The target is a bacterial low-complexity protein, possibly just one domain of it: MSQNCPGCNLQGVDLGEASLMRANLAGANLSNAKLTRANLKWANLKGANLTGADLSGANLAGADLAGANLERANLTGANLEQTNLRGATIDGAIGLDLEKAIR

The starting antibody Fv, with its heavy chain (HC) and light chain (LC) each numbered sequentially, is: VH: DVQLQQSGAELVRPGASVKLSCKASGYTFTDYAMHWVKQTPVHGLEWIGAIYPALDIAAYSQKFKGKATKTADKSSSTAYMELRSLTSEDSAVYYCTINDYKDPTLDYWGQGTLVTVSS VL: DIVMTQSPKSMSMSVGERVTLSCKASENIGNALSWYQQKPEQSPKLLIYGASNRFTGVPDRFTGSGSATDFTLTLSSVQAEDLADYYCGQNYKQPITFGAGTKLELK

Here is the predicted structure of the unmutated complex.
Amino acid sequence: MSQNCPGCNLQGVDLGEASLMRANLAGANLSNAKLTRANLKWANLKGANLTGADLSGANLAGADLAGANLERANLTGANLEQTNLRGATIDGAIGLDLEKAIR
Amino acid sequence: DVQLQQSGAELVRPGASVKLSCKASGYTFTDYAMHWVKQTPVHGLEWIGAIYPALDIAAYSQKFKGKATKTADKSSSTAYMELRSLTSEDSAVYYCTINDYKDPTLDYWGQGTLVTVSS
Amino acid sequence: DIVMTQSPKSMSMSVGERVTLSCKASENIGNALSWYQQKPEQSPKLLIYGASNRFTGVPDRFTGSGSATDFTLTLSSVQAEDLADYYCGQNYKQPITFGAGTKLELK
């Protein structure tokens, strides 16, 4: 199965606990989306708008968030192991632990 | 022209299941999200959930997670919703409705499917 | 969940009167509000999206306004074909929620 939704407007969607491993969400609008405990391992989120998104407990290991907007996102408990955050905007993000991320 | 053609009315007994369909035409099926909405005189319009064909994934209202299962068949441009363990509380008109992935507004609605659960 | 509160519950009007319907959101939803018209035995039809934008084919007498939490739908001169139930709905975040509706009746 292919999960390919680049540029999609998913603003405010409830995808809590969703299985989105390796999904292509480049440039998607996920502002205010609920992605709590979602599996986003290795997902492509380059340039995605995640402003105000709830990513608490999400698995973002190895995900590509280069240039993404994470302003005011909740990342409490999120797994950021090897997550690419180069050029990402993080103002006001909650619970962001950058020690294992790539900047 | 965008059209959402829903399956016909259902008269079912308590405890049974029913599978409703919504056939889409006039647009590229994977460019839209398909939503399901329940309407009763008492509770008005209630969002059940959506399916995102491009992601092959569903979003749920918490109220309906154990009640409804949503699927889509991209090859036939048809969305399905199965309602299980029916009770009189499930008697309603059920609509499919869509949003363009560029705008989350529910722009086009199917004609509705009446489900009547009676003993 | 975002609660949408509509008022009044119903109103009786004469053709040609100006009508204002209210919809209030329990939290700031920006402009992510739509208005729907539903006539008897029909599906809802989109009238207004983004709080103030008329959908294709909607007459100019329908005007949406408001932002954040307080929204209105105004009919400048009610016509007989406008007699229907009117619902607001928010698409700011899921679950998508609707108001209980306003019934517009002929006096």

All structures and binding effects here are computed rather than measured, so they may be mistaken.

Before HC L55->Y goes on an order sheet, is it predicted to hurt binding? Yes, badly. In CDR-H2, HC L55 packs against target Q3, C5 and L25, and its backbone hydrogen-bonds to Q3. With tyrosine, no reliable binding arrangement emerges. A rigid ring may be too bulky for a space that suits branched leucine. The starting design remains the current lead.

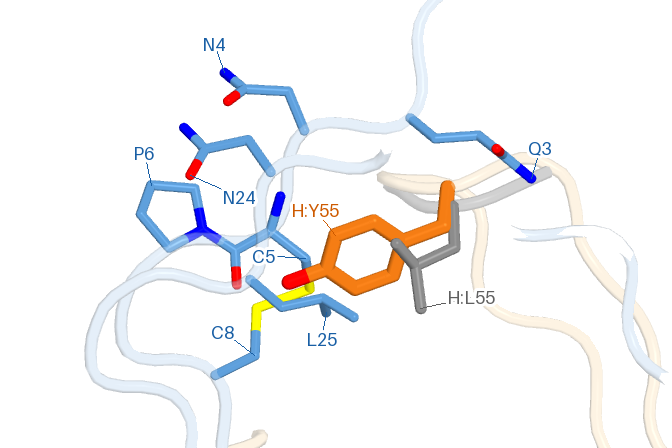
HC L55->Y is laid onto the earlier pose near target Q3, C5 and L25, with the old side chain gray, the new one orange and target residues blue. These views use one predicted model apiece and draw its polar contacts as dashes; the text goes by what most predictions agree on, which may be fewer bonds.

Is LC K93->R predicted to be harmful or helpful? Neither, apparently. This CDR-L3 lysine only grazes target G12 and N32, and arginine grazes just G12. Neighboring LC Y92 loses its backbone hydrogen bond to target Q11, with no clear net cost. Exchanging positive side chains at the edge of the interface seems to matter little, and lysine stays.

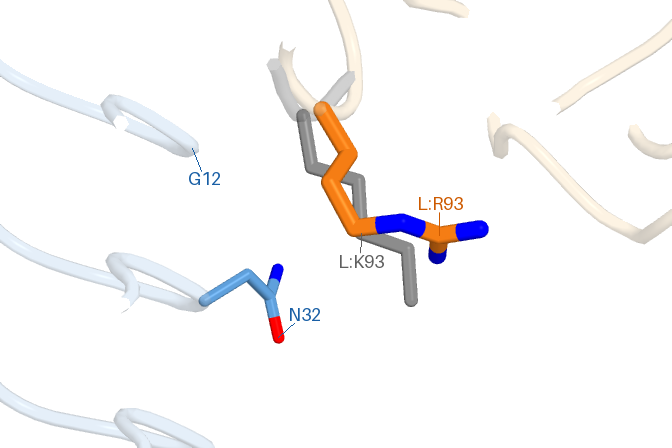
LC K93->R is shown with target G12 and N32.

What is the predicted effect of HC A58->P on binding? Neutral. The CDR-H2 alanine just brushes target L15, and proline makes no lasting contact. Elsewhere, LC N91 gains a backbone hydrogen bond to target Q11, but that brings no evident advantage. The replacement is not carried forward.

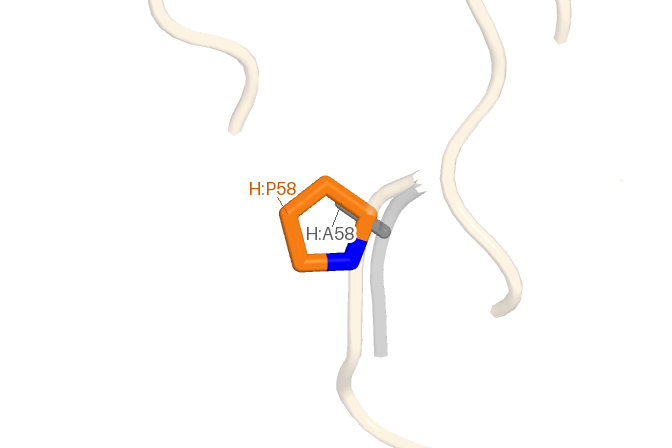
HC A58->P is shown with no target residue close enough to draw.

Would you expect HC Y52->Q to hurt binding? Yes, predicted binding suffers greatly. HC Y52, in CDR-H2, lies against target L10 and V13, and the glutamine variant cannot be placed convincingly on the target. A flexible, polar amide is probably a poor substitute for a flat ring beside these hydrophobic side chains.

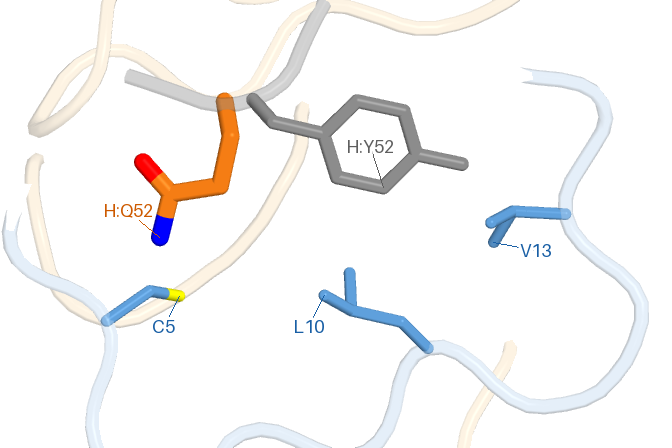
HC Y52->Q is laid onto the earlier pose near target C5, L10 and V13.

Is HC Y52->W harmful or helpful in the model? Very harmful, apparently. Tryptophan offers target L10 and V13 another aromatic surface, yet the modelled complex becomes uncertain. Being aromatic is evidently not enough, and the larger double ring may not fit where tyrosine does.

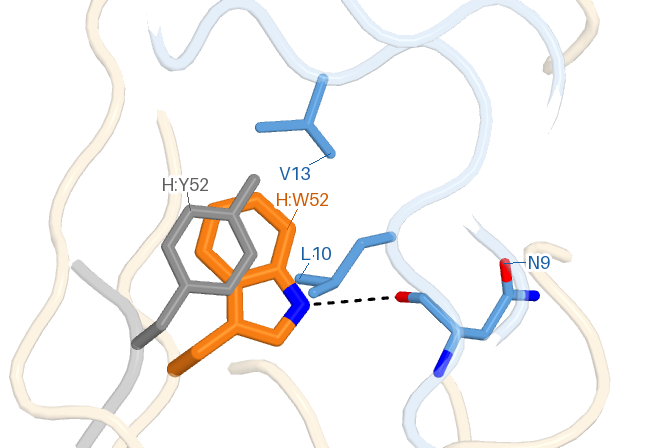
HC Y52->W is shown with target N9, L10 and V13.

What does HC L55->F do to computed binding? Negative, and strongly so. Leucine's packing on target Q3, C5 and L25 gives way to an unreliable pose. Phenylalanine lacks tyrosine's hydroxyl and fares poorly too, which points to the ring's size or shape as the trouble.

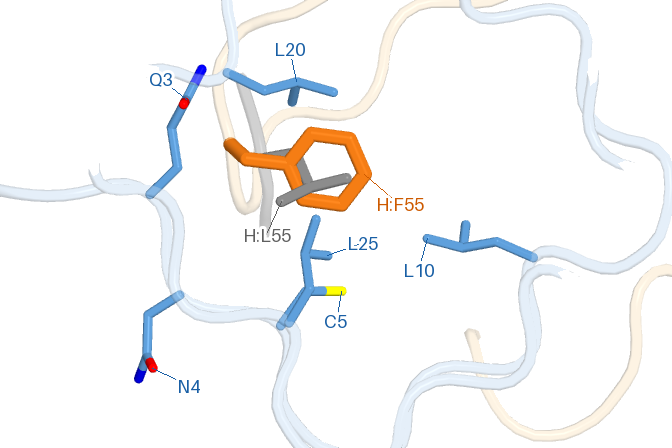
HC L55->F is shown with target Q3, C5, L20 and L25.

Before ordering LC Y92->P, should you expect it to hurt binding? Yes, the predicted loss is large. In CDR-L3, LC Y92 hydrogen-bonds to target N32 and, through its backbone, to target Q11. The proline variant has no dependable pose. Proline has neither a polar side chain nor a backbone NH, and it constrains the loop, so any of these differences could be responsible.

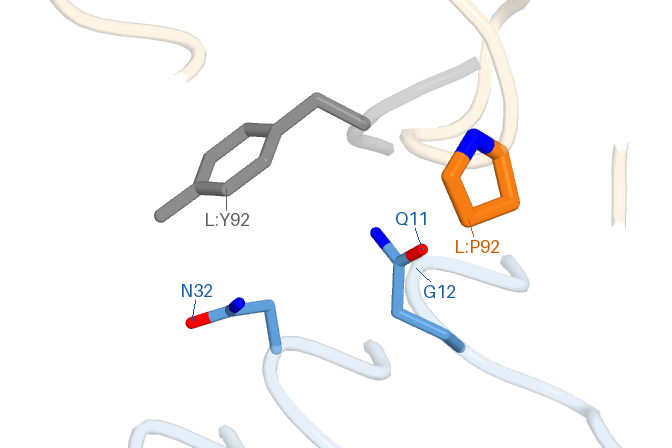
LC Y92->P is laid onto the earlier pose near target Q11, G12 and N32.

Does HC Y52->V come out harmful or helpful for predicted binding? Harmful, by a wide margin. Valine is hydrophobic but probably too short to cover target L10 and V13 as tyrosine does, and no trustworthy complex results. Together with glutamine and tryptophan, it suggests that this site needs both tyrosine's dimensions and its nonpolar face.

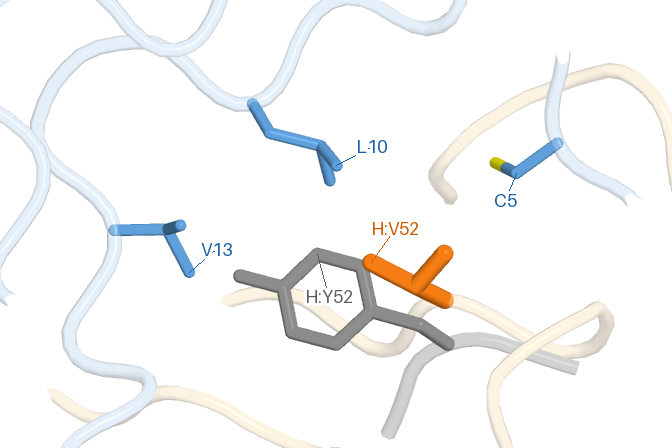
HC Y52->V is shown with target C5, L10 and V13.

What is the modelled effect of HC I57->V? Positive. The CDR-H2 isoleucine packs against target L15 and L20, while valine, one carbon smaller, keeps the L15 contact. The contacts alone do not explain the gain, though a smaller side chain may let the loop settle more comfortably. The design with HC V57 becomes the current lead.

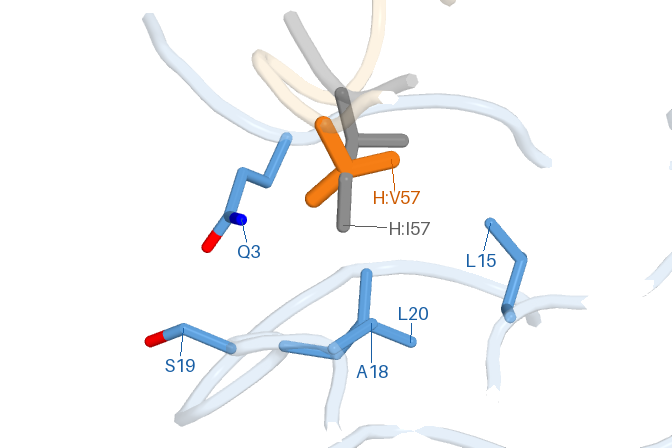
HC I57->V is shown with target L15, A18 and L20.

Is LC Q94->I expected to hurt binding? Yes, the prediction is far worse than for the current lead. This CDR-L3 glutamine packs on target V13, shares a backbone-to-backbone hydrogen bond with target G12 and hydrogen-bonds to the backbone of target D14. With isoleucine, the binder's placement is unresolved. Its side chain cannot hydrogen-bond, which may leave that stretch of target backbone without a partner.

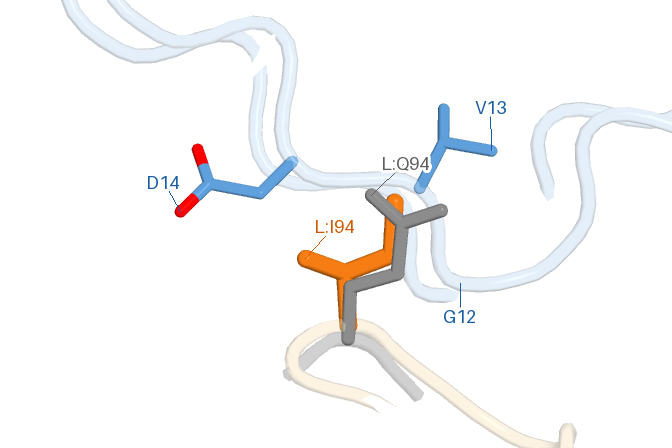
LC Q94->I is laid onto the earlier pose near target G12, V13 and D14.

Is HC K102->F harmful or helpful, as computed? Harmful, apparently, though less drastically. In CDR-H3, the lysine's backbone hydrogen-bonds to target N9, whereas phenylalanine packs on target G7 without that bond. HC L55 also picks up target L10, while HC Y52 loses the contact it has with target L15 in the current lead. The new packing seems not to repay what is lost, so lysine stays.

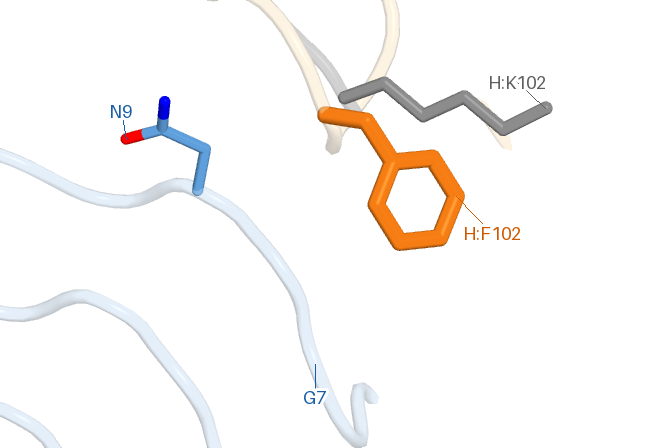
HC K102->F is shown with target G7 and N9.

What verdict describes the predicted effect of HC L55->G? Negative, and severely so. In the current lead, leucine reaches target L20 as well as Q3, C5 and L25. Glycine removes the whole side chain, and no convincing pose remains. It probably leaves a gap and loosens the loop, so avoiding bulk is not sufficient here.

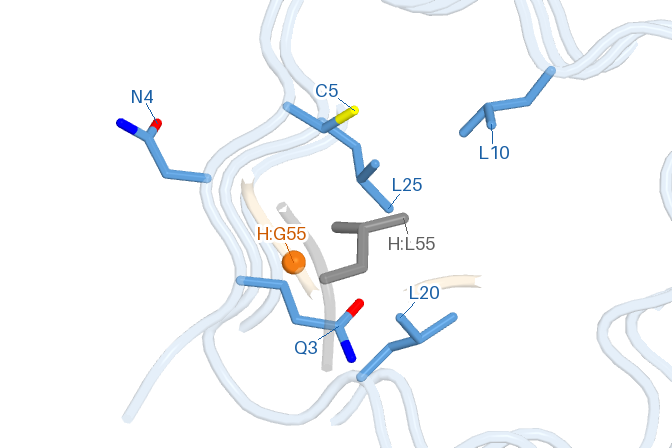
HC L55->G is shown with target Q3, C5, L20 and L25.

Before LC Q94->S joins an order, is it predicted to hurt binding? Yes, binding suffers heavily in the model. Serine only skims target G12 and V13, losing glutamine's hydrogen bonds to target G12 and D14. New packing of HC P104 on target N9 does not make up for it. Serine is polar but short, and isoleucine is nonpolar, so the position appears to need reach and hydrogen bonding together.

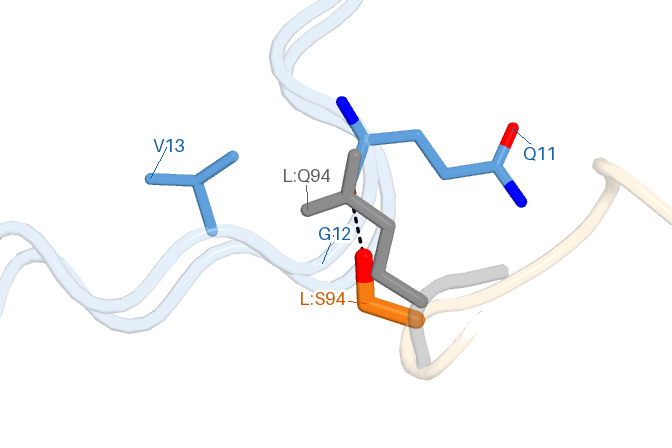
LC Q94->S is shown near target Q11, G12 and V13, with the old binder laid onto the new pose.

With HC V57 now nearby, is HC L55->F predicted to be harmful or helpful? Very harmful, apparently. Leucine's contacts with target Q3, C5, L20 and L25 again give way to an uncertain complex. Shortening the neighbor does not seem to make room for a ring.

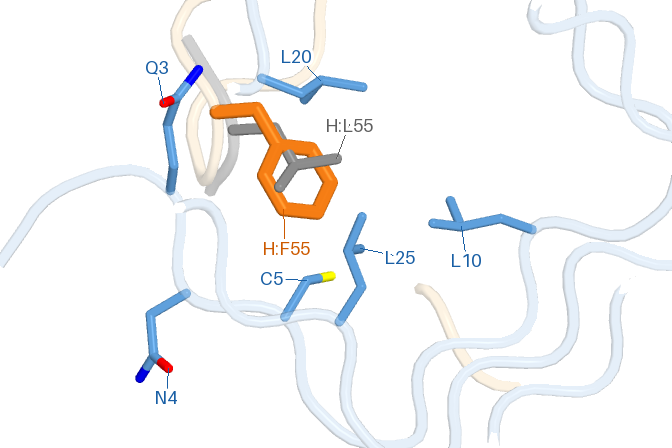
HC L55->F is laid onto the earlier pose near target Q3, C5, L20 and L25.

What is the computed effect of HC Y101->L? Positive, and strongly so. The CDR-H3 tyrosine packs on target C5, C8 and L10 and forms a backbone-to-backbone hydrogen bond with target N9. Leucine retains that bond and the C8 contact, while HC K102 loses its own backbone bond to N9. The contacts thin out, so they do not account for the gain, but a compact hydrophobic side chain may simply fit better beside the cysteine. The design with HC V57 and L101 is now the current lead.

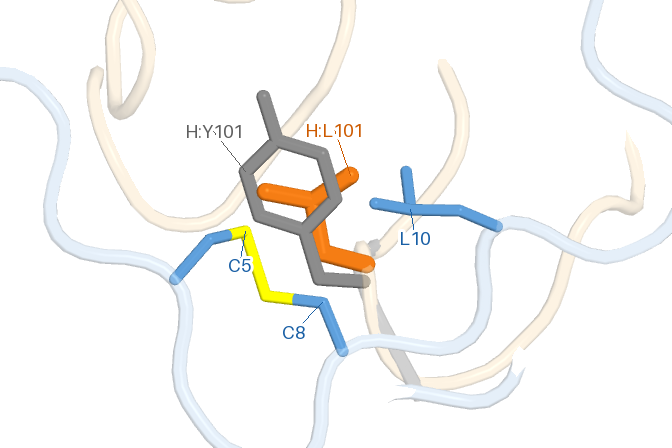
HC Y101->L is shown with target C5, C8 and L10.

Should you expect HC K102->R to hurt binding? No, it is predicted to be essentially neutral. Lysine now sits only loosely beside target P6, G7 and N9, and arginine lightly touches N9 alone. Both are long and positive, and neither seems to contribute much direct contact. The current lead keeps lysine.

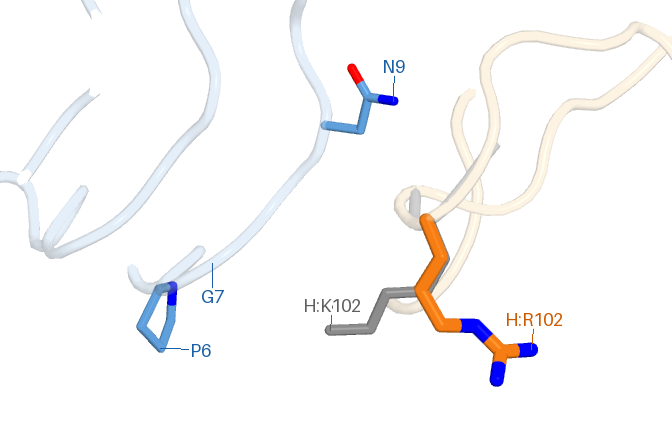
HC K102->R is shown with target P6, G7 and N9.

Is HC L101->Q harmful or helpful for modelled binding? Very harmful, apparently. Glutamine merely brushes target P6, G7, C8 and N9, giving up leucine's packing on C8 and the backbone bond to N9. New contacts from HC A54 to target C5 and from HC L55 to target L10 do not compensate. Since glutamine is close to leucine in size, leucine's advantage over tyrosine likely depends on being nonpolar as well as compact.

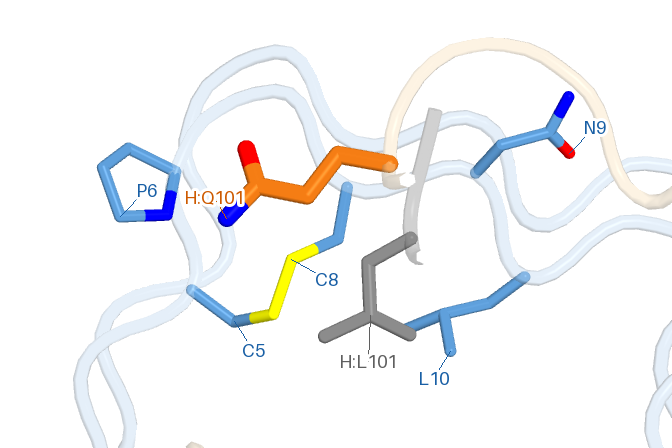
HC L101->Q is shown with target C5, P6, C8 and N9.

The best design overall carries HC I57->V and HC Y101->L, and is predicted to bind far better than the start, with a confidently modelled interface: VH: DVQLQQSGAELVRPGASVKLSCKASGYTFTDYAMHWVKQTPVHGLEWIGAIYPALDVAAYSQKFKGKATKTADKSSSTAYMELRSLTSEDSAVYYCTINDLKDPTLDYWGQGTLVTVSS VL: DIVMTQSPKSMSMSVGERVTLSCKASENIGNALSWYQQKPEQSPKLLIYGASNRFTGVPDRFTGSGSATDFTLTLSSVQAEDLADYYCGQNYKQPITFGAGTKLELK

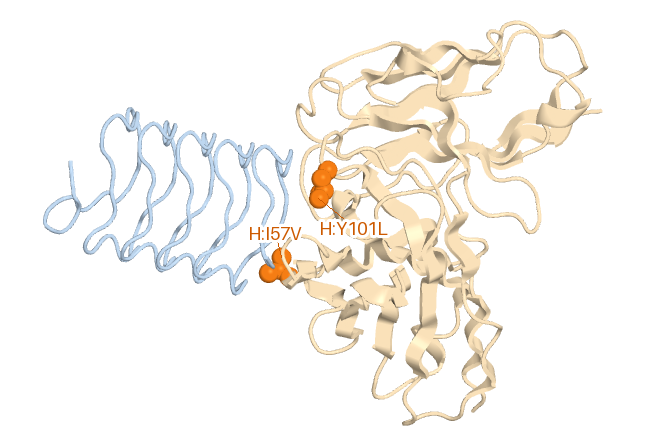
The final complex is shown with the target pale blue, the binder pale orange and the side chains that differ from the start as orange spheres.

On these loops near the target's N-terminus, the predictions favor closely fitted hydrophobic side chains supported by backbone hydrogen bonds. In CDR-H2, they favor tyrosine at HC 52 against target L10 and L15, leucine at HC 55 against target Q3, C5, L20 and L25, and valine at HC 57, which in the final design meets target L15, A18 and L20. The backbone of HC A54 pairs with that of target Q3 and N4. In CDR-H3, they favor leucine at HC 101, packed on target C8 and backbone-bonded to N9. In CDR-L3, they favor keeping polar partners: tyrosine at LC 92 for target Q11 and N32, and glutamine at LC 94 for the target backbone from G12 to D14.

The predictions argue against rings or glycine at HC 55, glutamine at HC 52 or 101, tryptophan or valine at HC 52, phenylalanine at HC 102, proline at LC 92, and short or nonpolar side chains at LC 94. Proline at HC 58 and arginine at HC 102 or LC 93 are tolerated without benefit. Throughout, the predictions favor a good fit over added bulk or extra contacts.